A nanobody at an acidic surface of nucleoid-associated protein A2V71_04020

The target was A2V71_04020, a nucleoid-associated protein from candidate-phyla bacteria, or possibly one domain of it: MFDKAKQLYGLQKKARAIQKELKETEVEAKAANGLVSVVFNGEQHIQEVLIDESLLKPENKRDLEKALQQCVAEAISRVQAIASEKMKAIAGDLNIPGM

The starting binder was a 125-residue nanobody, numbered here sequentially along its chain: QVQLVESGGGSVQAGGSLRLSCAASGRGSNRDAMAWFRQAPGKERENVAVISRNGNRTYYAESVKGRFTISRDNAKNTVYLQMNSLKPEDTAVYYCAASNRPVSSRGKPSDYDYWGQGTQVTVSS

Co-folded model of the target and the binder:
């Protein structure tokens, strides 16, 4: 009876540790030959946007929009993969029978 | 390729203020994340403050939070550390460091590729 409660508490503790680790993990995605980059953390929160000044002209609007869309899509995809791997590791470590 | 020169160090009484400057030069130096580290005699080099490549994120060691402010002027390619309410335990050699990668709030020396020569700060009672 209390053995299940201890297992649940242990799972909650590990989940909080993984969330903290994800918050501290960062991914950088680049586009436009490195002239555009974004940084996301493992919780998919944007941390940084860098745009080279050469792109800050009206004639570059479309290229900048495409580069930003590409950067964001790539960063989110990579962060989701990292989060998935960490959750698989915690599930294996816990080995919770009968769940 | 990136060169960093610190200035503004000196001696001050406890409770006083100092402003450190770090002039950066070289290719790409205006896009680097910048940090201040310090090393007191007999201690390991420790991170004091970090400012991100675009200046929108700043991080501070708990021991200096609320007293120190990091800022940057990309037009002058210079990073500053405003140090207020100085204490004797702030006495150390202060180093400027740079990285062309995004850096988190954890500032390990291995995260930084370029270093200045350091400037002495001495805080007397």
């Amino acid at each position: 009876m209390f053995d299940k409660a201890k297992q649940l508490y242990g799972l909650q503790k590990k989940a909080r540790a993984i969330q903290k680790e994800l918050k501290e993990t960062e991914v950088e995605a680049k586009a436009a030959n490195g002239l555009v980059s974004v940084v996301f953390n493992g919780e998919q929160h944007i941390q940084e946007v860098l745009i080279d000044e050469s792109l800050l002209k009206p004639e570059n609007k479309r290229d900048l929009e495409k580069a930003l869309q590409q950067c964001v899509a790539e960063a989110i995809s990579r962060v989701q993969a990292i989060a998935s791997e960490k959750m698989k590791a915690i599930a294996g470590d816990l080995n919770i029978p009968g769940m | 390729q990136v060169q960093l020169v610190e200035s503004g160090g000196g001696s001050v009484q406890a409770g006083g203020s100092l402003r450190l400057s770090c002039a950066a030069s070289g290719r790409g130096s205006n896009r680097d994340a910048m940090a201040w580290f310090r090393q007191a005699p007999g201690k390991e080099r420790e991170n004091v403050a970090v400012i991100s490549r675009n200046g929108n994120r700043t991080y501070y060691a708990e021991s200096v939070k609320g007293r120190f402010t990091i800022s940057r002027d990309n037009a002058k390619n210079t990073v500053y550390l405003q140090m207020n309410s100085l204490k004797p335990e702030d006495t150390a050699v202060y180093y400027c460091a740079a990285s062309n990668r995004p850096v988190s709030s954890r500032g390990k020396p291995s995260d930084y590729d370029y270093w200045g020569q350091g400037t002495q700060v001495t805080v007397s009672s």

The site centred on target strands bearing E26, E28, V39, Q47, E48 and L50, with loop and helix residues nearby. At the start, the binder's R31 formed a salt bridge with target D52, its R53 with E28 and E48, and its R57 with E26, while its P102 rested against E28 and V39. All structures and binding changes described here were computed, and none was measured.

The first step combined R31I in CDR1 with P102E in CDR3, and the variant was predicted to bind far less tightly than the running best, then the starting design. It could not be placed reliably on the target. Isoleucine lacks the charge that had paired with target D52, and glutamate put a negative charge where proline had lain against target E28. Either could have done harm, and neither was kept.

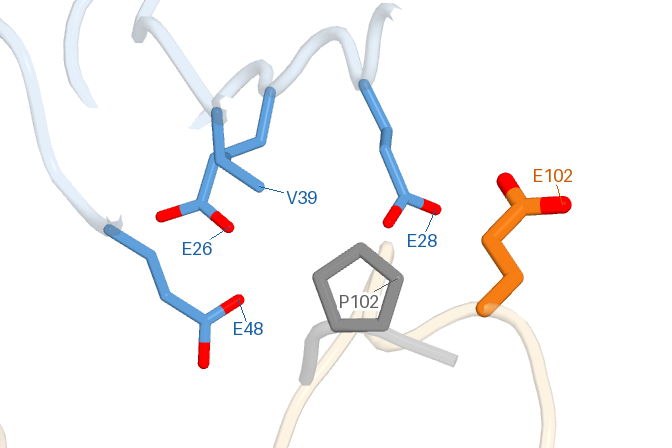
P102E, with the variant laid onto the earlier pose, showing the old side chain in gray, the new one in orange and target E26, E28, V39 and E48 in blue. Only one of the repeated predictions is pictured each time, with dashes for its possible hydrogen bonds; a bond that most other predictions lack is treated as absent in the text.

For D111S, in CDR3, the likely result was no change in binding. Neither aspartate nor serine made lasting contact with the target, so the lost charge apparently mattered little there. The running best stayed as it was.

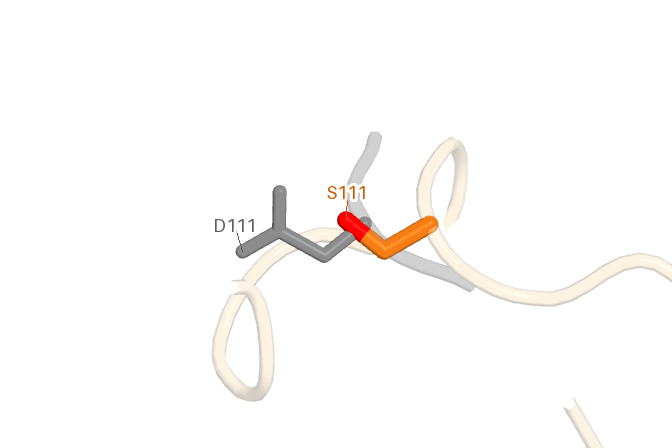
D111S, with no target residue near enough to be drawn.

Against the running best, G107Y was predicted to leave binding about the same. This CDR3 glycine had no stable contact with the target, and the much larger tyrosine found none either. The substitution was set aside.

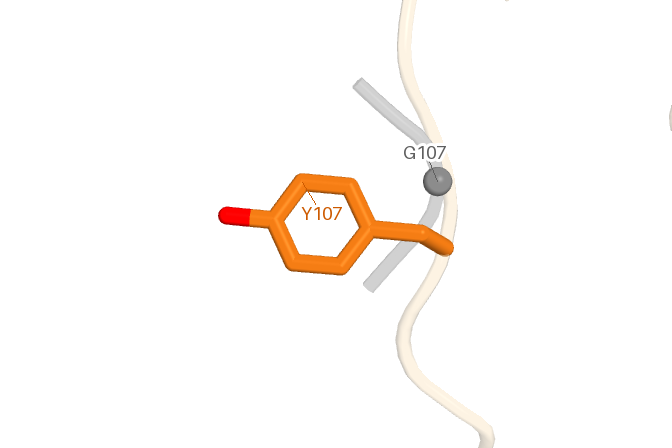
G107Y, with no target residue within drawing range.

Applied alone to the running best, P102E disfavored predicted binding and was not kept. Proline had lain against target E28 and V39, whereas the glutamate variant had no dependable pose, perhaps because a carboxylate suited neither an acidic neighbour nor a nonpolar one in this arrangement. The loss was smaller than in the first step, suggesting that R31I had added harm of its own.

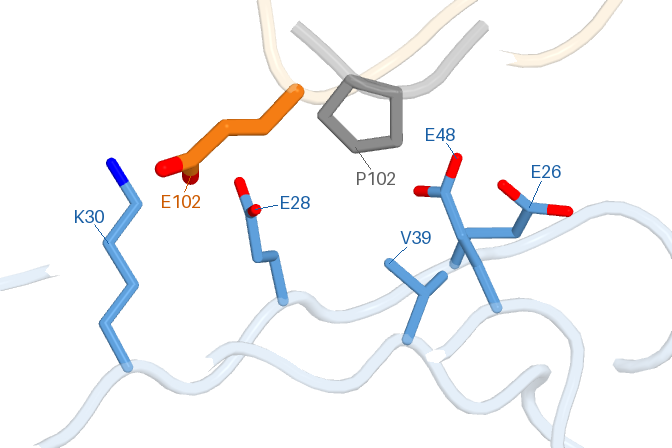
P102E, with the variant laid onto the earlier pose, among target E26, E28, K30, V39 and E48.

In silico, R31Y lowered affinity sharply. The arginine's salt bridge with target D52 gave way to an uncertain placement of the whole binder. Tyrosine can donate a hydrogen bond but, like isoleucine, carries no positive charge, which was plausibly what this position needed. R31 was retained.

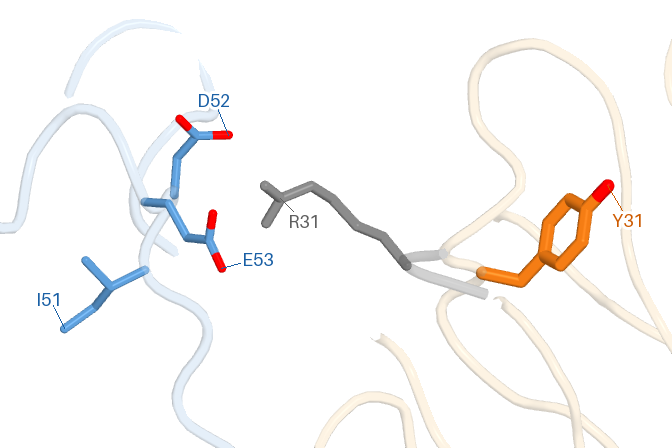
R31Y, with the variant laid onto the earlier pose, near target I51, D52 and E53.

The R57N variant, altered in CDR2, was predicted to bind much less tightly than the running best. Arginine had paired with target E26 while lying along Q47 and hydrogen bonding to it. Asparagine, short and neutral, probably could not span those partners, and no convincing complex emerged. R57 stayed.

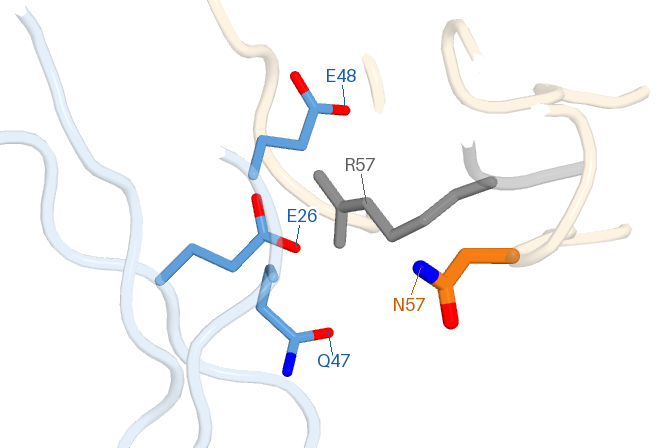
R57N beside target E26, Q47 and E48.

For S52N, also in CDR2, the forecast was far worse binding. The binder's serine had only grazed target E48, yet the asparagine variant lacked a trustworthy pose and was dropped. So faint a contact did not explain the loss, although a shortage of room might.

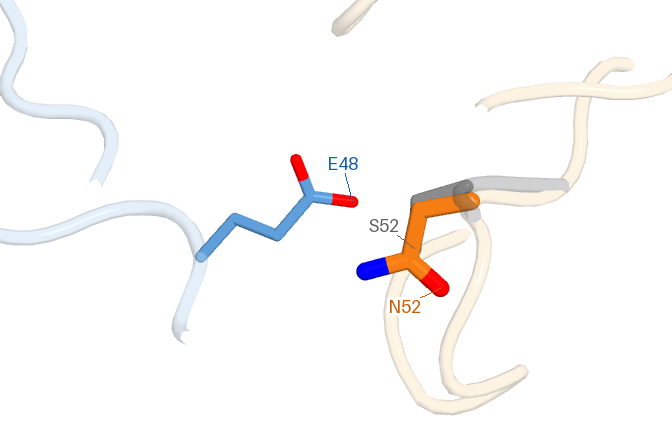
S52N, with the variant laid onto the earlier pose, beside target E48.

R53N was predicted to make a much poorer binder than the running best. This CDR2 arginine had formed salt bridges with target E28 and E48, lain against E48 and L50, and hydrogen bonded to E48 through its backbone. Asparagine retains a backbone but gives up both charge and reach, which probably explains why the binder no longer settled into a clear position. It was not adopted.

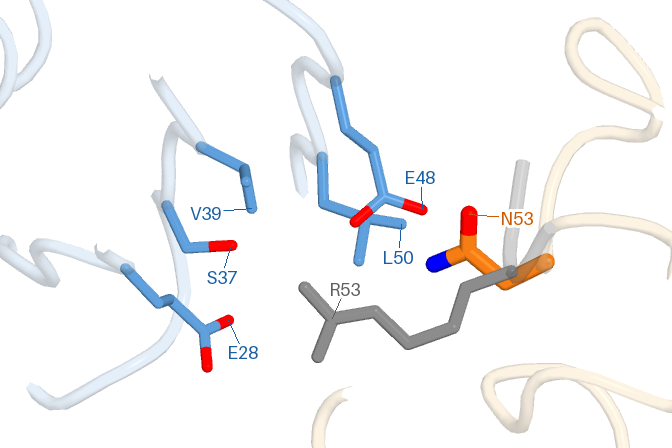
R53N, with the variant laid onto the earlier pose, facing target E28, S37, V39, E48 and L50.

Applied to the running best, S52Y strongly disfavored modelled binding. An aromatic ring replaced the small serine at the edge of target E48, and the pose became unreliable. Since tyrosine also carries a hydroxyl, that group alone was evidently not enough, and size seemed the likelier constraint. Serine remained.

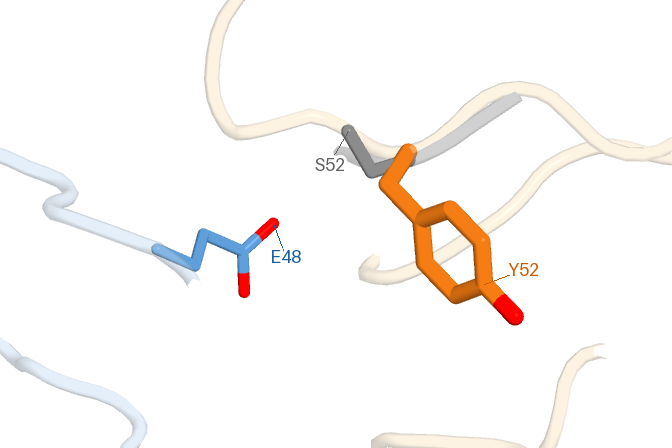
S52Y, with the variant laid onto the earlier pose, next to target E48.

In silico, N30S in CDR1 together with S105V in CDR3 lowered affinity. Neither original residue had held a persistent contact with the target, yet the variant could not be positioned with confidence. The contacts offered no explanation, and the loss could not be assigned to either substitution. Both were set aside.

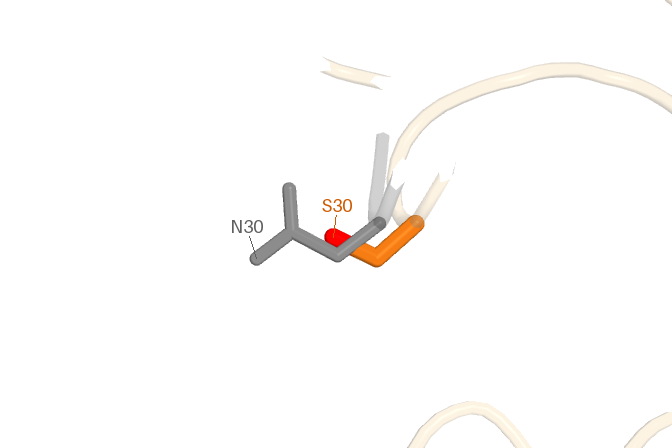
N30S, with no target residue close enough to appear.

The S52Q variant was predicted to bind far less tightly than the running best and was discarded. Serine's slight touch on target E48 again gave way to an ill-defined complex. Asparagine, tyrosine and glutamine are all larger than serine, so their shared outcome suggested a cramped position, or one that shaped the loop carrying the binder's R53.

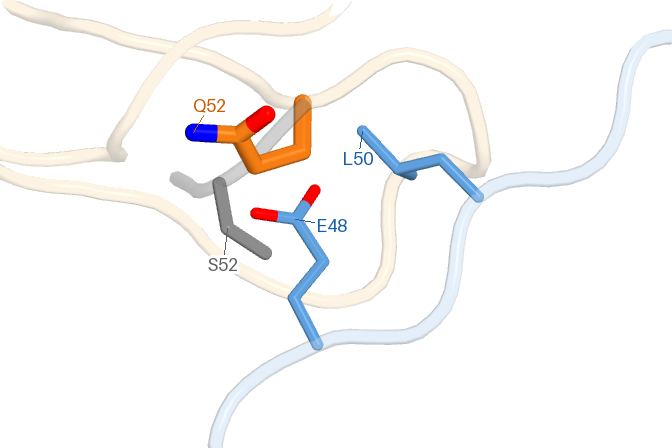
S52Q near target E48 and L50.

For R53K, the likely result was worse binding, though the loss was milder than with asparagine. Lysine preserved the positive charge facing target E28 and E48 but yielded no secure pose. Charge therefore seemed to be only part of the requirement, since arginine's flat guanidinium group can share hydrogen bonds between carboxylates in ways that a single amine cannot. R53 was kept.

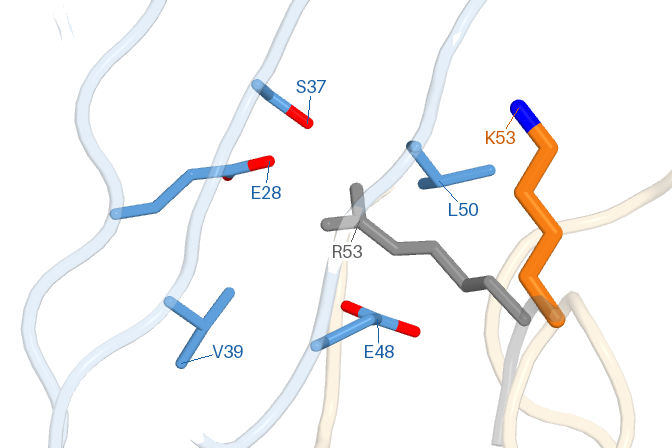
R53K, with the variant laid onto the earlier pose, facing target E28, S37, V39, E48 and L50.

Against the running best, A33L in CDR1 together with G107Y in CDR3 was predicted to give a far better binder. Neither position had previously made lasting contact. Now L33 brushed target E26 and Y107 lay against E24, where its ring could cover the nonpolar stem of the glutamate. The binder's R53 gained a salt bridge with E26 and close contact with E28, and its R31 gained a hydrogen bond to the backbone of target G34. P102 no longer pressed against E28, but was joined to it by a backbone hydrogen bond.

Because G107Y alone had changed little, the leucine appeared necessary, perhaps by reseating the loops. A33L was never tried alone, however, so the gain may have required both. The pair was carried forward as the new running best.

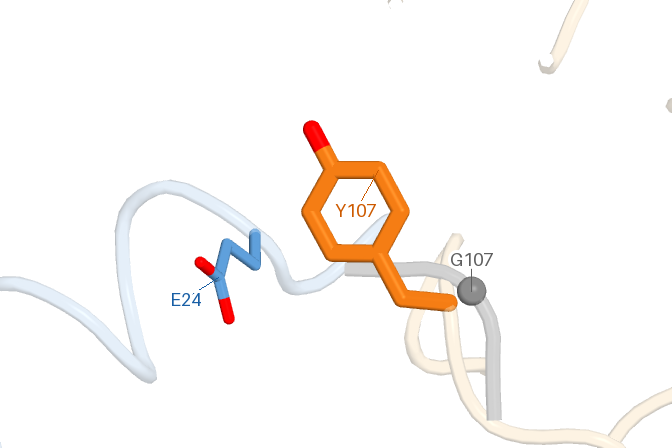
G107Y beside target E24, with the old binder laid onto the new pose.

Applied to this running best, P102E favored predicted binding. Glutamate kept the backbone hydrogen bond with target E28 and added a salt bridge with R78, on a target helix. Meanwhile the binder's R53 lost its close packing against E28, and its R57 lost the hydrogen bond to Q47. The same substitution had been unfavorable in the starting design, so the rearranged interface had presumably brought a positive partner within its reach. E102 joined the running best.

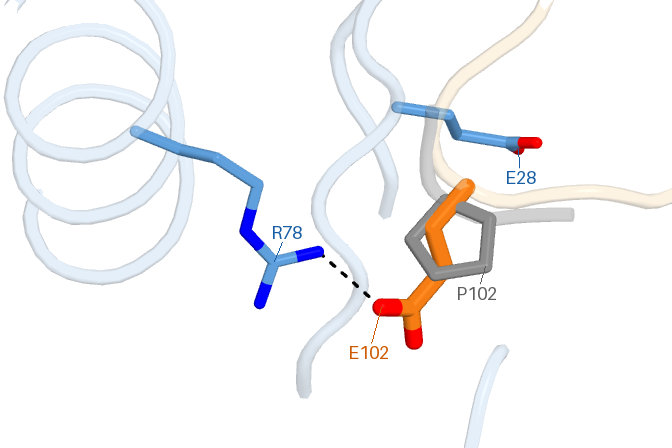
P102E with target E28 and R78.

In silico, S105V raised affinity and was carried forward. Serine had only skimmed target E24 and T25, whereas valine nestled against E21 and T25. Its branched, nonpolar side chain plausibly fitted the carbon portions of those polar residues. Elsewhere on the binder, L33 settled against target E26, R53 regained its packing with E28, and N54 gained a hydrogen bond to E48. The earlier loss with S105V had come alongside N30S and before CDR3 made these contacts, and either difference could account for the contrast.

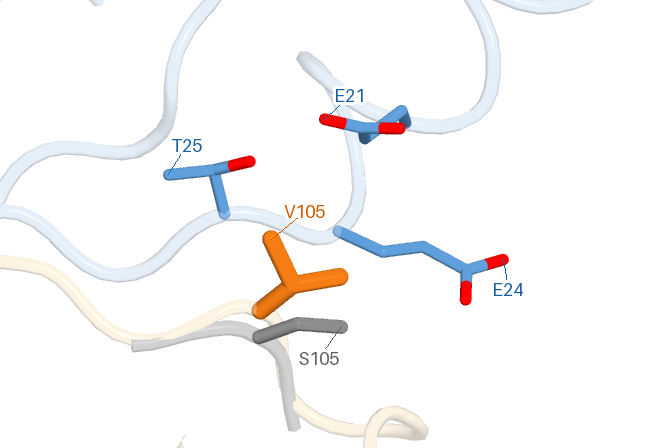
S105V among target E21, E24 and T25.

The R106N variant, altered in CDR3, was predicted to bind less tightly than the running best. Arginine had formed a salt bridge with target E26, lain against E24 and E26, and hydrogen bonded to the backbones of K23 and E24. Asparagine kept only the contacts with E24. The effect spread to CDR2, where N54 lost its hydrogen bond to E48 and R57 lost its salt bridges with E26 and E48, although it recovered the bond to Q47. Arginine's length and charge thus seemed to steady more than its own surroundings, and it was retained.

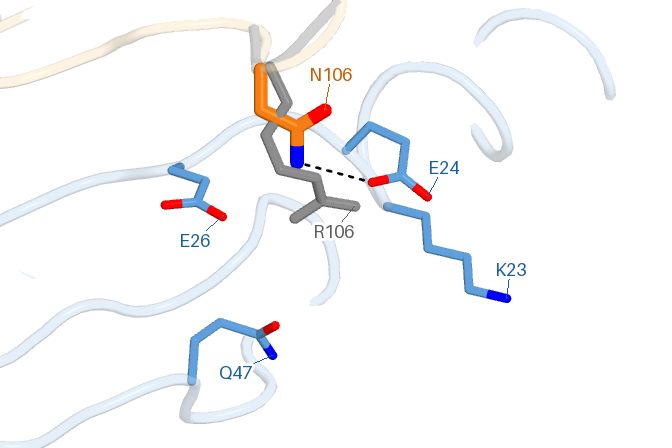
R106N near target K23, E24, E26 and Q47.

For R53H, the forecast was far worse binding. By then the arginine paired with target E26, E28 and E48 and rested against E28, V39 and L50. Histidine, shorter and mostly uncharged at neutral pH, left the complex unresolved and was not kept. As with asparagine and lysine, the result pointed to a need for arginine's shape and charge together.

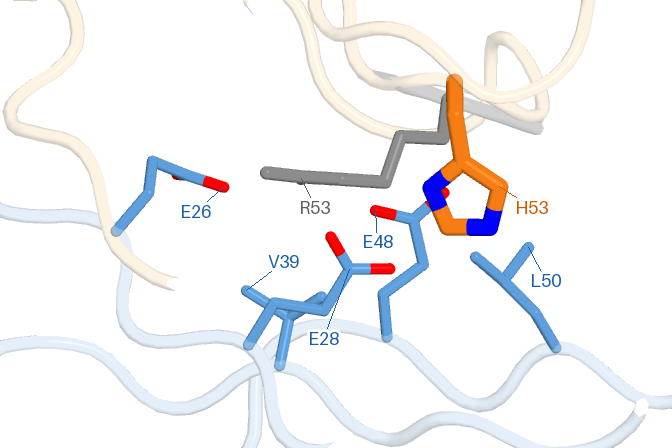
R53H, with the variant laid onto the earlier pose, facing target E26, E28, V39, E48 and L50.

R106D was predicted to leave a much poorer binder than the running best, and it was discarded. Where arginine had engaged target K23, E24 and E26, aspartate gave no credible pose. Neutral asparagine, of similar size, had at least held on to E24, so the larger loss probably reflected repulsion by the target's glutamates.

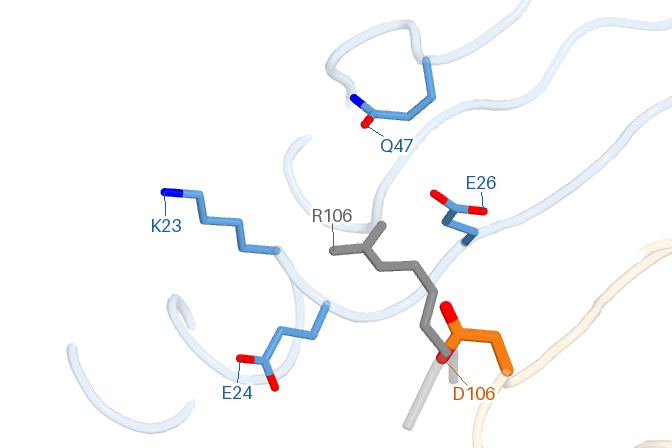
R106D near target K23, E24, E26 and Q47.

The best design overall carried A33L, P102E, S105V and G107Y. It had a confidently modelled interface and was predicted to bind far better than the starting nanobody: QVQLVESGGGSVQAGGSLRLSCAASGRGSNRDLMAWFRQAPGKERENVAVISRNGNRTYYAESVKGRFTISRDNAKNTVYLQMNSLKPEDTAVYYCAASNREVSVRYKPSDYDYWGQGTQVTVSS

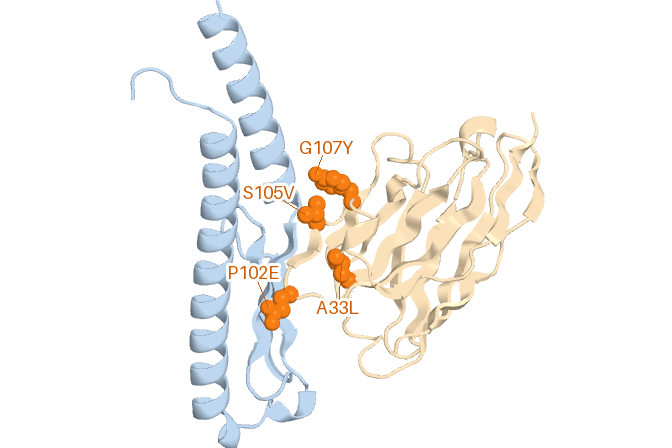
The whole final complex, with the target in pale blue, the binder in pale orange and side chains that differ from the start as orange spheres.

The predictions favored a binder that met the target's E26, E28 and E48 with long, positively charged side chains. Binder R53 was central, R57 and R106 supported it, and R31 was best retained near the target's G34 and D52. In the final model, CDR3 ran along the target's E24 to E28 stretch, held by backbone hydrogen bonds from E102, S104 and R106. Nonpolar or aromatic side chains suited the surrounding positions, with L33 on target E26, V103 on R78 and I82, V105 on E21 and T25, and Y107 on E24. An acid at binder position 102 was favored only in the design where it reached target R78.

The predictions disfavored enlarging the binder's S52, replacing its interface arginines with neutral residues, exchanging R53 even for lysine, and placing an acid at position 106 against the target's glutamates.